Reading the interface between a minibinder and a DUF2726 protein

An aspartate stands out in this site, a charged residue on a target helix with methionine, isoleucine and leucine close beside it. The target is a DUF2726 domain-containing protein from Eubacteriales, and the design is a 63-residue minibinder. All structures and effects on binding here are computational calls, not measurements.

Target sequence: MEEYIEKILSERGYLYKTEAKVEGLKNKSSLRIDAVILKDEKSISKDILNDNEISCSIELDGQFHFKETSFGNDLKGQLERDGIKNEFSIERKIPLLRVHYEDGLKYDKLEKIVVDFIENVNSKNIDNVITYSECYPEDMRILASYEEIKEDII

Starting binder: NYLGLSEAERVQIWIPIAERLIRRLNPSVREAFARRFERARRAGSLQELTQAVADMIKEIRRQ

Folding the sequences together gives this model.
């Protein structure tokens, strides 16, 4: 899954950075986003990106995002970090795609999911900041939609 | 953490979310959604409850 993403992005000519650091995105230390799509080639060489340099973000959620390990605590820490990335994306209005590992097993399926997401962002055809791939449970997707509007409802 | 919750525990999370959304609906549609919510709540149906919430979110975004 991770080995596919750079090939997809480079072959399509997207400007991107993997394992990206973004100003203000941290949990004790800096968090990294699996891949970000950039607006300008000059941003590729920067160690830490500003949110205005990012068109959208992609997170590749491996099996351990969905299963408790023998150490339990890793799952809690992973879910906390996932939540921080989601909230940051919502606050800064940076579209984020989360890809379930079952949706990313085949190169062609992952390519379609990623390219469709990027092109929907570019054409402003996105309803939510967070987009989940199809293998995510429907109630999680609905909860994410609520989280995006809950500040306006209070 | 939501992923670790049972279906029954998830229902308990969705009930107050639905009640909050109903209060934000335009009066013209509020009663219909309130009845739909009450049926879903009585059935203890996660699917019906979350679908009602999804539809209320769409309605609020239209407003």
């Amino acid at each position: 899954m991770e080995e596919y993403i750079e090939k997809i992005l480079s072959e399509r000519g997207y400007l991107y950075k993997t394992e990206a650091k973004v100003e203000g995105l941290k949990n004790k230390s800096s968090l990294r986003i699996d891949a970000v799509i950039l607006k300008d080639e000059k941003s590729i060489s920067k160690d830490i990106l500003n949110d205005n340099e990012i068109s959208c973000s992609i997170e590749l959620d491996g099996q351990f995002h969905f299963k408790e390990t023998s150490f339990g605590n890793d799952l809690k820490g992973q879910l906390e970090r996932d939540g921080i990335k989601n909230e940051f994306s919502i606050e800064r209005k940076i579209p984020l795609l989360r890809v379930h590992y079952e949706d990313g097993l085949k190169y062609d399926k992952l390519e379609k999911i990623v390219v469709d997401f990027i092109e929907n962002v570019n054409s402003k055809n996105i309803d939510n900041v967070i987009t989940y791939s199809e293998c995510y449970p429907e109630d999680m997707r609905i909860l994410a939609s609520y989280e995006e509007i809950k500040e306006d409802i209070i | 953490n939501y992923l670790g919750l049972s279906e029954a525990e998830r229902v308990q999370i969705w009930i107050p979310i639905a009640e909050r959304l109903i209060r934000r609906l335009n009066p013209s549609v509020r009663e219909a959604f309130a009845r739909r919510f009450e049926r879903a709540r009585r059935a203890g149906s996660l699917q019906e409850l979350t679908q009602a919430v999804a539809d209320m979110i769409k309605e609020i975004r239209r407003q």

That aspartate is target D139. The binder meets the site with its opening loop and helices 1 and 3, reaching along the target past I142, L143 and Y146 to I153. The starting design is the first running best, and a swap is carried forward only if its variant improves on the running best.

1. R20V replaces an arginine in binder helix 1 that hydrogen-bonds to target Y146 and rests against I153. In this variant, predicted recognition of the target is intact. The valine only grazes target I154, which suggests that the arginine's contacts are dispensable in this design.

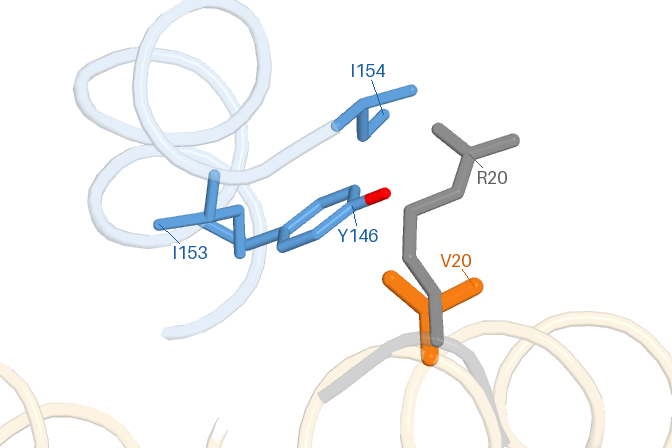
R20V near target Y146, I153 and I154, with the old side chain gray, the new one orange and target residues blue. The close-ups each come from a single predicted structure, whose polar contacts are dashed; only those that persist from model to model count as bonds in the text.

2. I17V shortens a helix 1 side chain that lies against target Y146. Under this swap, modelled binding is essentially unaffected. Valine still reaches Y146, so the extra carbon of isoleucine seems to add little.

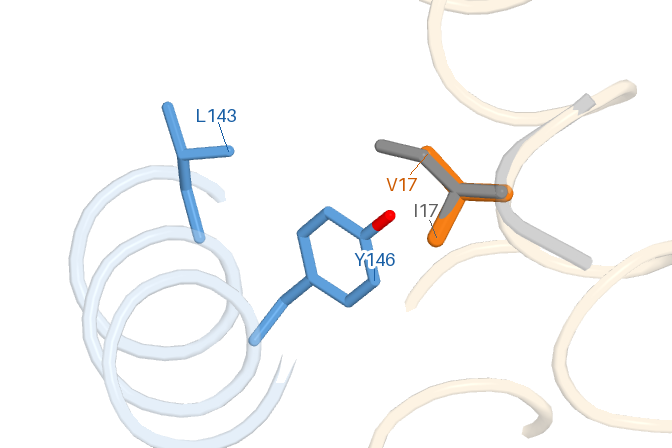
I17V beside target L143 and Y146.

3. L3F puts a ring in the binder's opening loop, where leucine touches target L79 and M140. The predicted hold on the target is about the same. Phenylalanine keeps M140 but leaves L79, and binder Y2 loses its own contact with M140. This edge of the interface appears to tolerate some rearrangement.

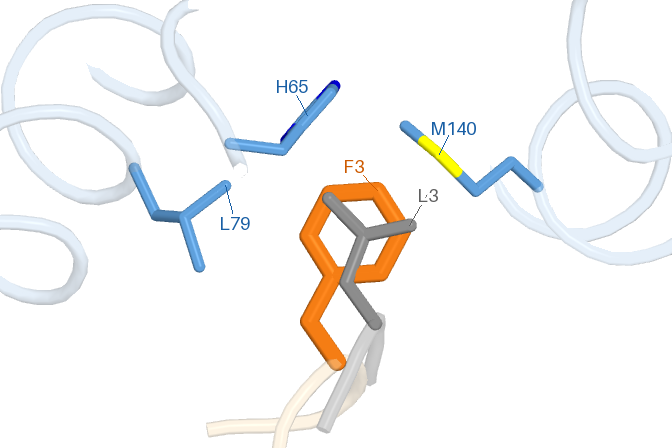
L3F with target H65, L79 and M140.

4. Y2R replaces the loop tyrosine that hydrogen-bonds to target D139 and nestles among D139, M140 and L143. The binder is expected to be looser than the running best. The variant cannot be placed reliably on the target, so its contacts are unknown. Plausibly, a flexible, charged chain is a poor substitute for a ring that covers nonpolar surface while offering a hydroxyl to the aspartate.

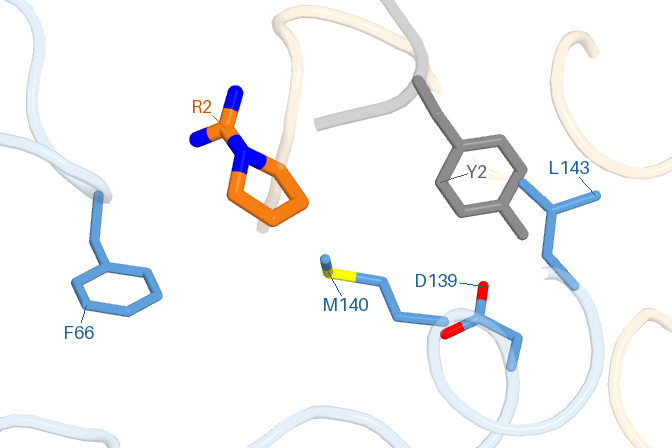
Y2R laid onto the earlier design's pose, with target F66, D139, M140 and L143.

5. L46H and Q51N come together in helix 3, where L46 skims target D139 and Q51 skims E138 and I142. Computed recognition stays level. The histidine lies against D139 and hydrogen-bonds to it, while the asparagine finds no lasting partner. The swaps may each be neutral or may cancel; either way, a new hydrogen bond does not guarantee a gain.

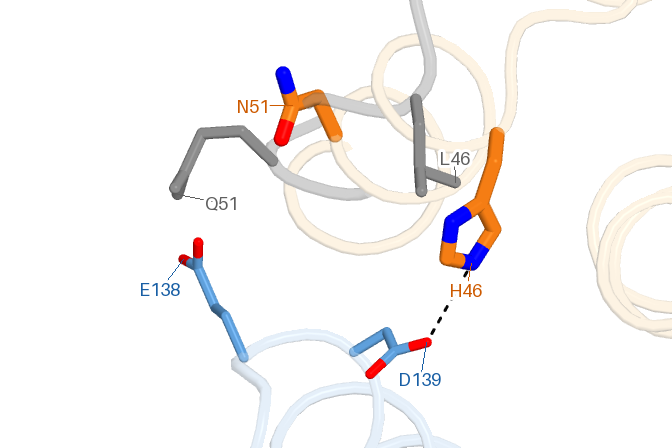
L46H and Q51N near target E138 and D139.

6. L3I changes the branching of the loop leucine that contacts target L79 and M140. Predicted binding is much as before. Isoleucine keeps both contacts, as seems natural for a side chain of the same size and hydrophobic character.

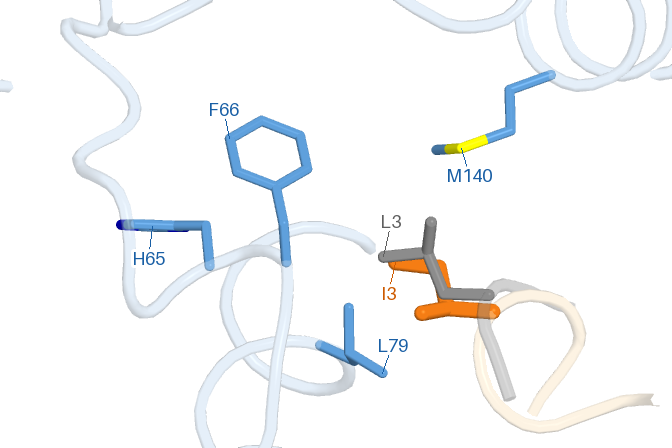
L3I with target H65, F66, L79 and M140.

7. I57V trims a helix 3 residue seated against target S145, Y146 and I149. The modelled hold is effectively unchanged. Valine gives up S145 but keeps Y146 and I149, and binder R61 now also reaches I149. The surviving nonpolar contacts probably suffice.

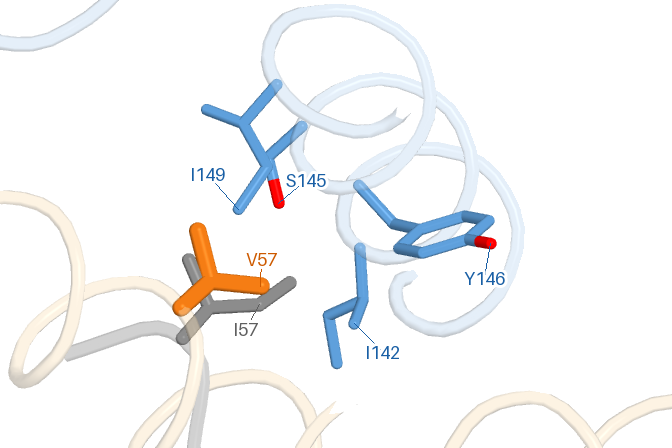
I57V among target I142, S145, Y146 and I149.

8. W14R is paired with Q51M. The tryptophan in helix 1 covers target D139, I142 and L143, and the glutamine in helix 3 brushes E138 and I142. In this variant, predicted recognition is far poorer. No dependable bound arrangement emerges. Putting a charge where an aromatic ring met hydrophobic surface is a likely cause, though the two swaps are not separated.

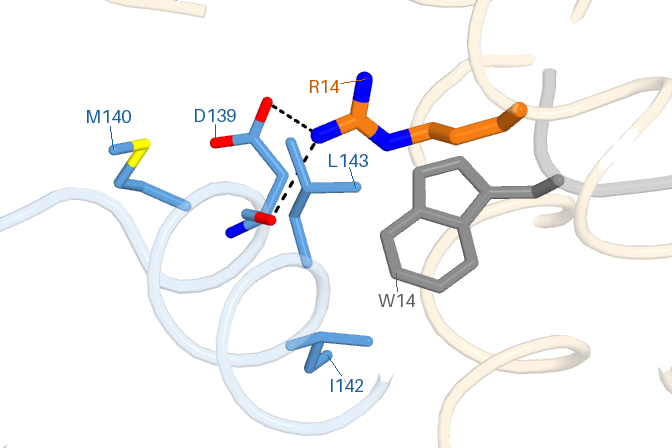
W14R with target D139, M140, I142 and L143.

9. W14F and Q51R alter the same positions, the ring over target D139, I142 and L143 and the glutamine near E138 and I142. Under these swaps, predicted binding is far better, and the variant becomes the running best. Binder F14 keeps target D139 and L143, and R51 forms a salt bridge with target E138. Elsewhere, binder L3 gains target P137 and binder L46 settles against D139, while binder L21 loses I153. A compact ring and a complementary charge may both help, but neither can be credited alone.

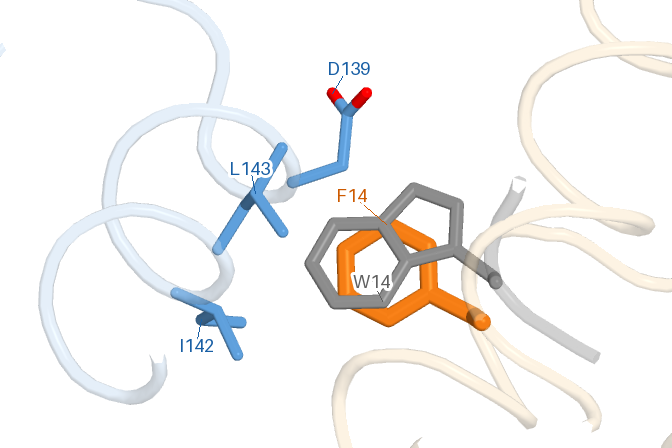
W14F with target D139, I142 and L143.

10. R20K and R61K are made on the design carrying F14 and R51. Here binder R20 hydrogen-bonds to target Y146 and touches I153, while R61 in helix 3 leans on target D127 and hydrogen-bonds to N128. The predicted hold loosens. K20 scarcely reaches Y146, and K61 hydrogen-bonds to N128 and the backbone of D127. Both swaps conserve charge, which points to side-chain shape or reach.

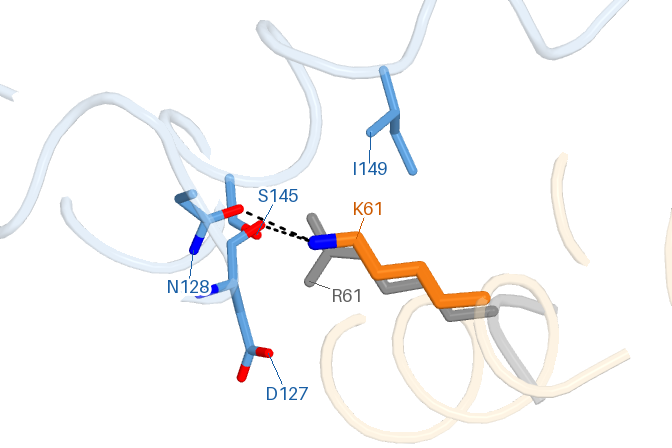
R61K, from the paired variant, with target D127, N128, S145 and I149.

11. R61K alone replaces the arginine beside target loop residues D127 and N128. The binder is predicted to be looser than the running best. Lysine again bonds to N128 and the D127 backbone, but lacks arginine's close fit against D127. The broad, flat guanidinium group may suit this loop better than a small amine, and this swap could account for the previous result.

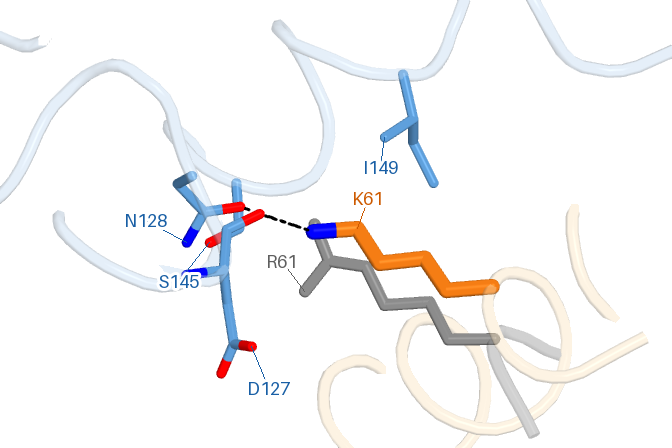
R61K alone, with target D127, N128, S145 and I149.

12. N1S and R20E change the binder's first residue, now only lightly touching target L79, and the helix 1 arginine at target Y146 and I153. Computed recognition is far poorer. S1 rests on L79, and E20 both lies against Y146 and hydrogen-bonds to it, so the contacts do not explain the drop. Since valine was tolerated here earlier, one suspect is repulsion between glutamate and the target's acidic final helix, which includes E148 and D152. A role for N1S cannot be excluded.

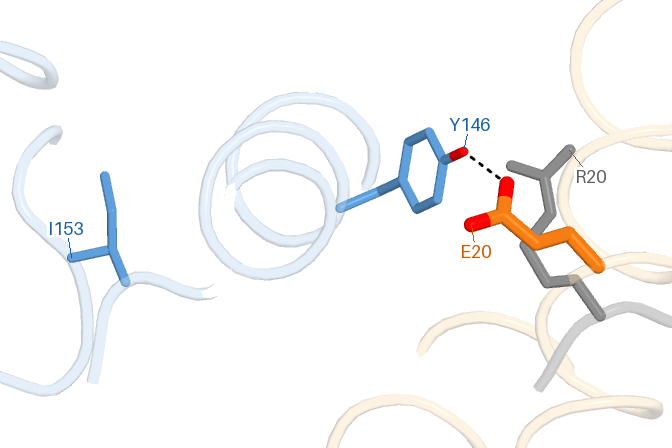
R20E beside target Y146 and I153.

13. L3E and R51E replace the loop leucine on target P137 and M140 and the helix 3 arginine paired with target E138. Under these swaps, modelled binding is worse. E3 retains only M140, and E51 makes no persistent contact. Lost nonpolar contact, the broken salt bridge and added negative charge near an acidic surface could each contribute.

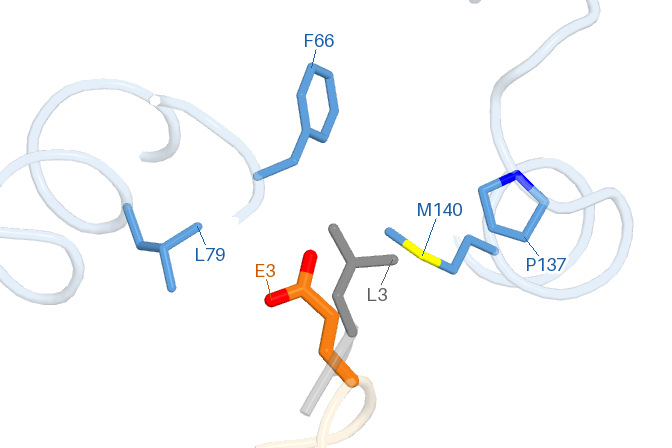
L3E with target F66, L79, P137 and M140.

14. R51P changes only the arginine that pairs with target E138. The predicted hold loosens. Proline does not engage the target, and binder L3 loses target P137, although binder T50 picks up E138 and I142. This fits a useful salt bridge, but proline also lacks a backbone hydrogen-bond donor and may distort helix 3.

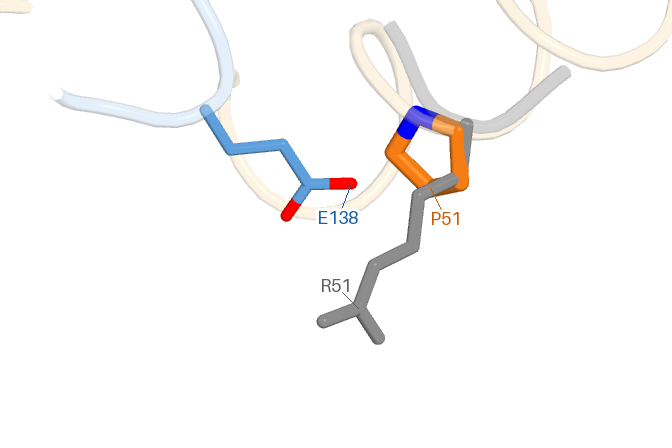
R51P near target E138.

15. R10M and A54D replace a helix 1 arginine salt-bridged to target D139 and a helix 3 alanine against target I142. The binder is expected to be far looser than the running best. M10 touches D139 without pairing its charge. D54 keeps I142 and bridges to target R141, but sits near the like-charged E138. The binder shifts: its Y2 leaves target D139 and L143 for F66, and its R61 gains target E148 and I149. Either the lost charge pair or the new repulsion might drive the loss.

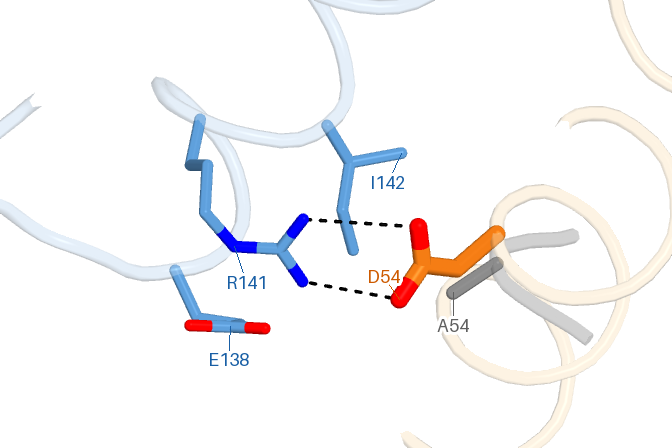
A54D with target E138, R141 and I142.

16. T50S removes a methyl group from a helix 3 residue lying against target D139. In this variant, predicted recognition is better, and it becomes the running best. Serine keeps D139, while binder I13 gains target L143, binder L21 regains I153, and binder R51 fits more closely against E138. The smaller side chain may let both helices settle onto the target.

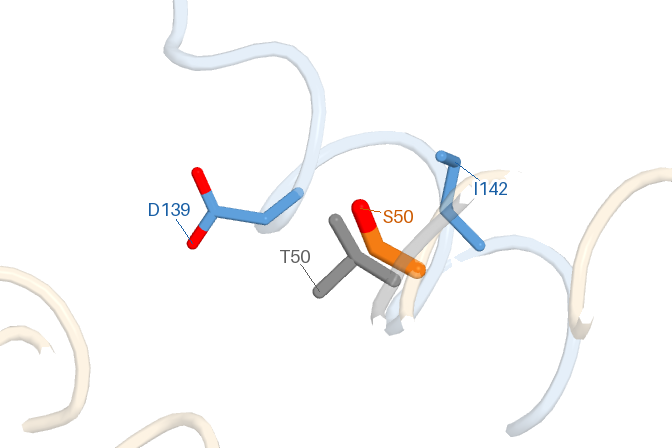
T50S beside target D139 and I142.

The best design overall carries W14F, T50S and Q51R. It is predicted to bind far better than the start, and its interface is modelled with confidence.

Final binder: NYLGLSEAERVQIFIPIAERLIRRLNPSVREAFARRFERARRAGSLQELSRAVADMIKEIRRQ

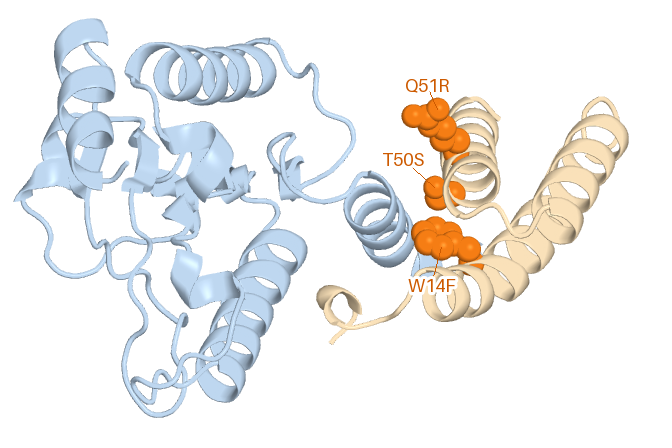
The final complex, with the target pale blue, the binder pale orange and side chains that differ from the start as orange spheres.

The predictions favor a binder that surrounds target D139 and covers the hydrophobic surface beside it. That means aromatic rings at binder positions 2 and 14, tyrosine and phenylalanine in the best design, and a small serine at 50. Arginines at 10 and 51 answer target D139 and E138, and arginine is preferred to lysine at 61. The evidence for positions 10, 14 and 54 comes only from paired swaps.

Along the target's helical surface, the favored design keeps nonpolar side chains at binder positions 13, 17, 21, 53, 54 and 57. In the starting design, valine serves about as well at 17 and 57, and position 3 accepts isoleucine or phenylalanine. The predictions argue against trading the rings for arginine or placing proline at 51. They also argue against adding acids opposite this already acidic site, since every variant that does so, at 3, 20, 51 or 54, fares worse, though always with a second swap present.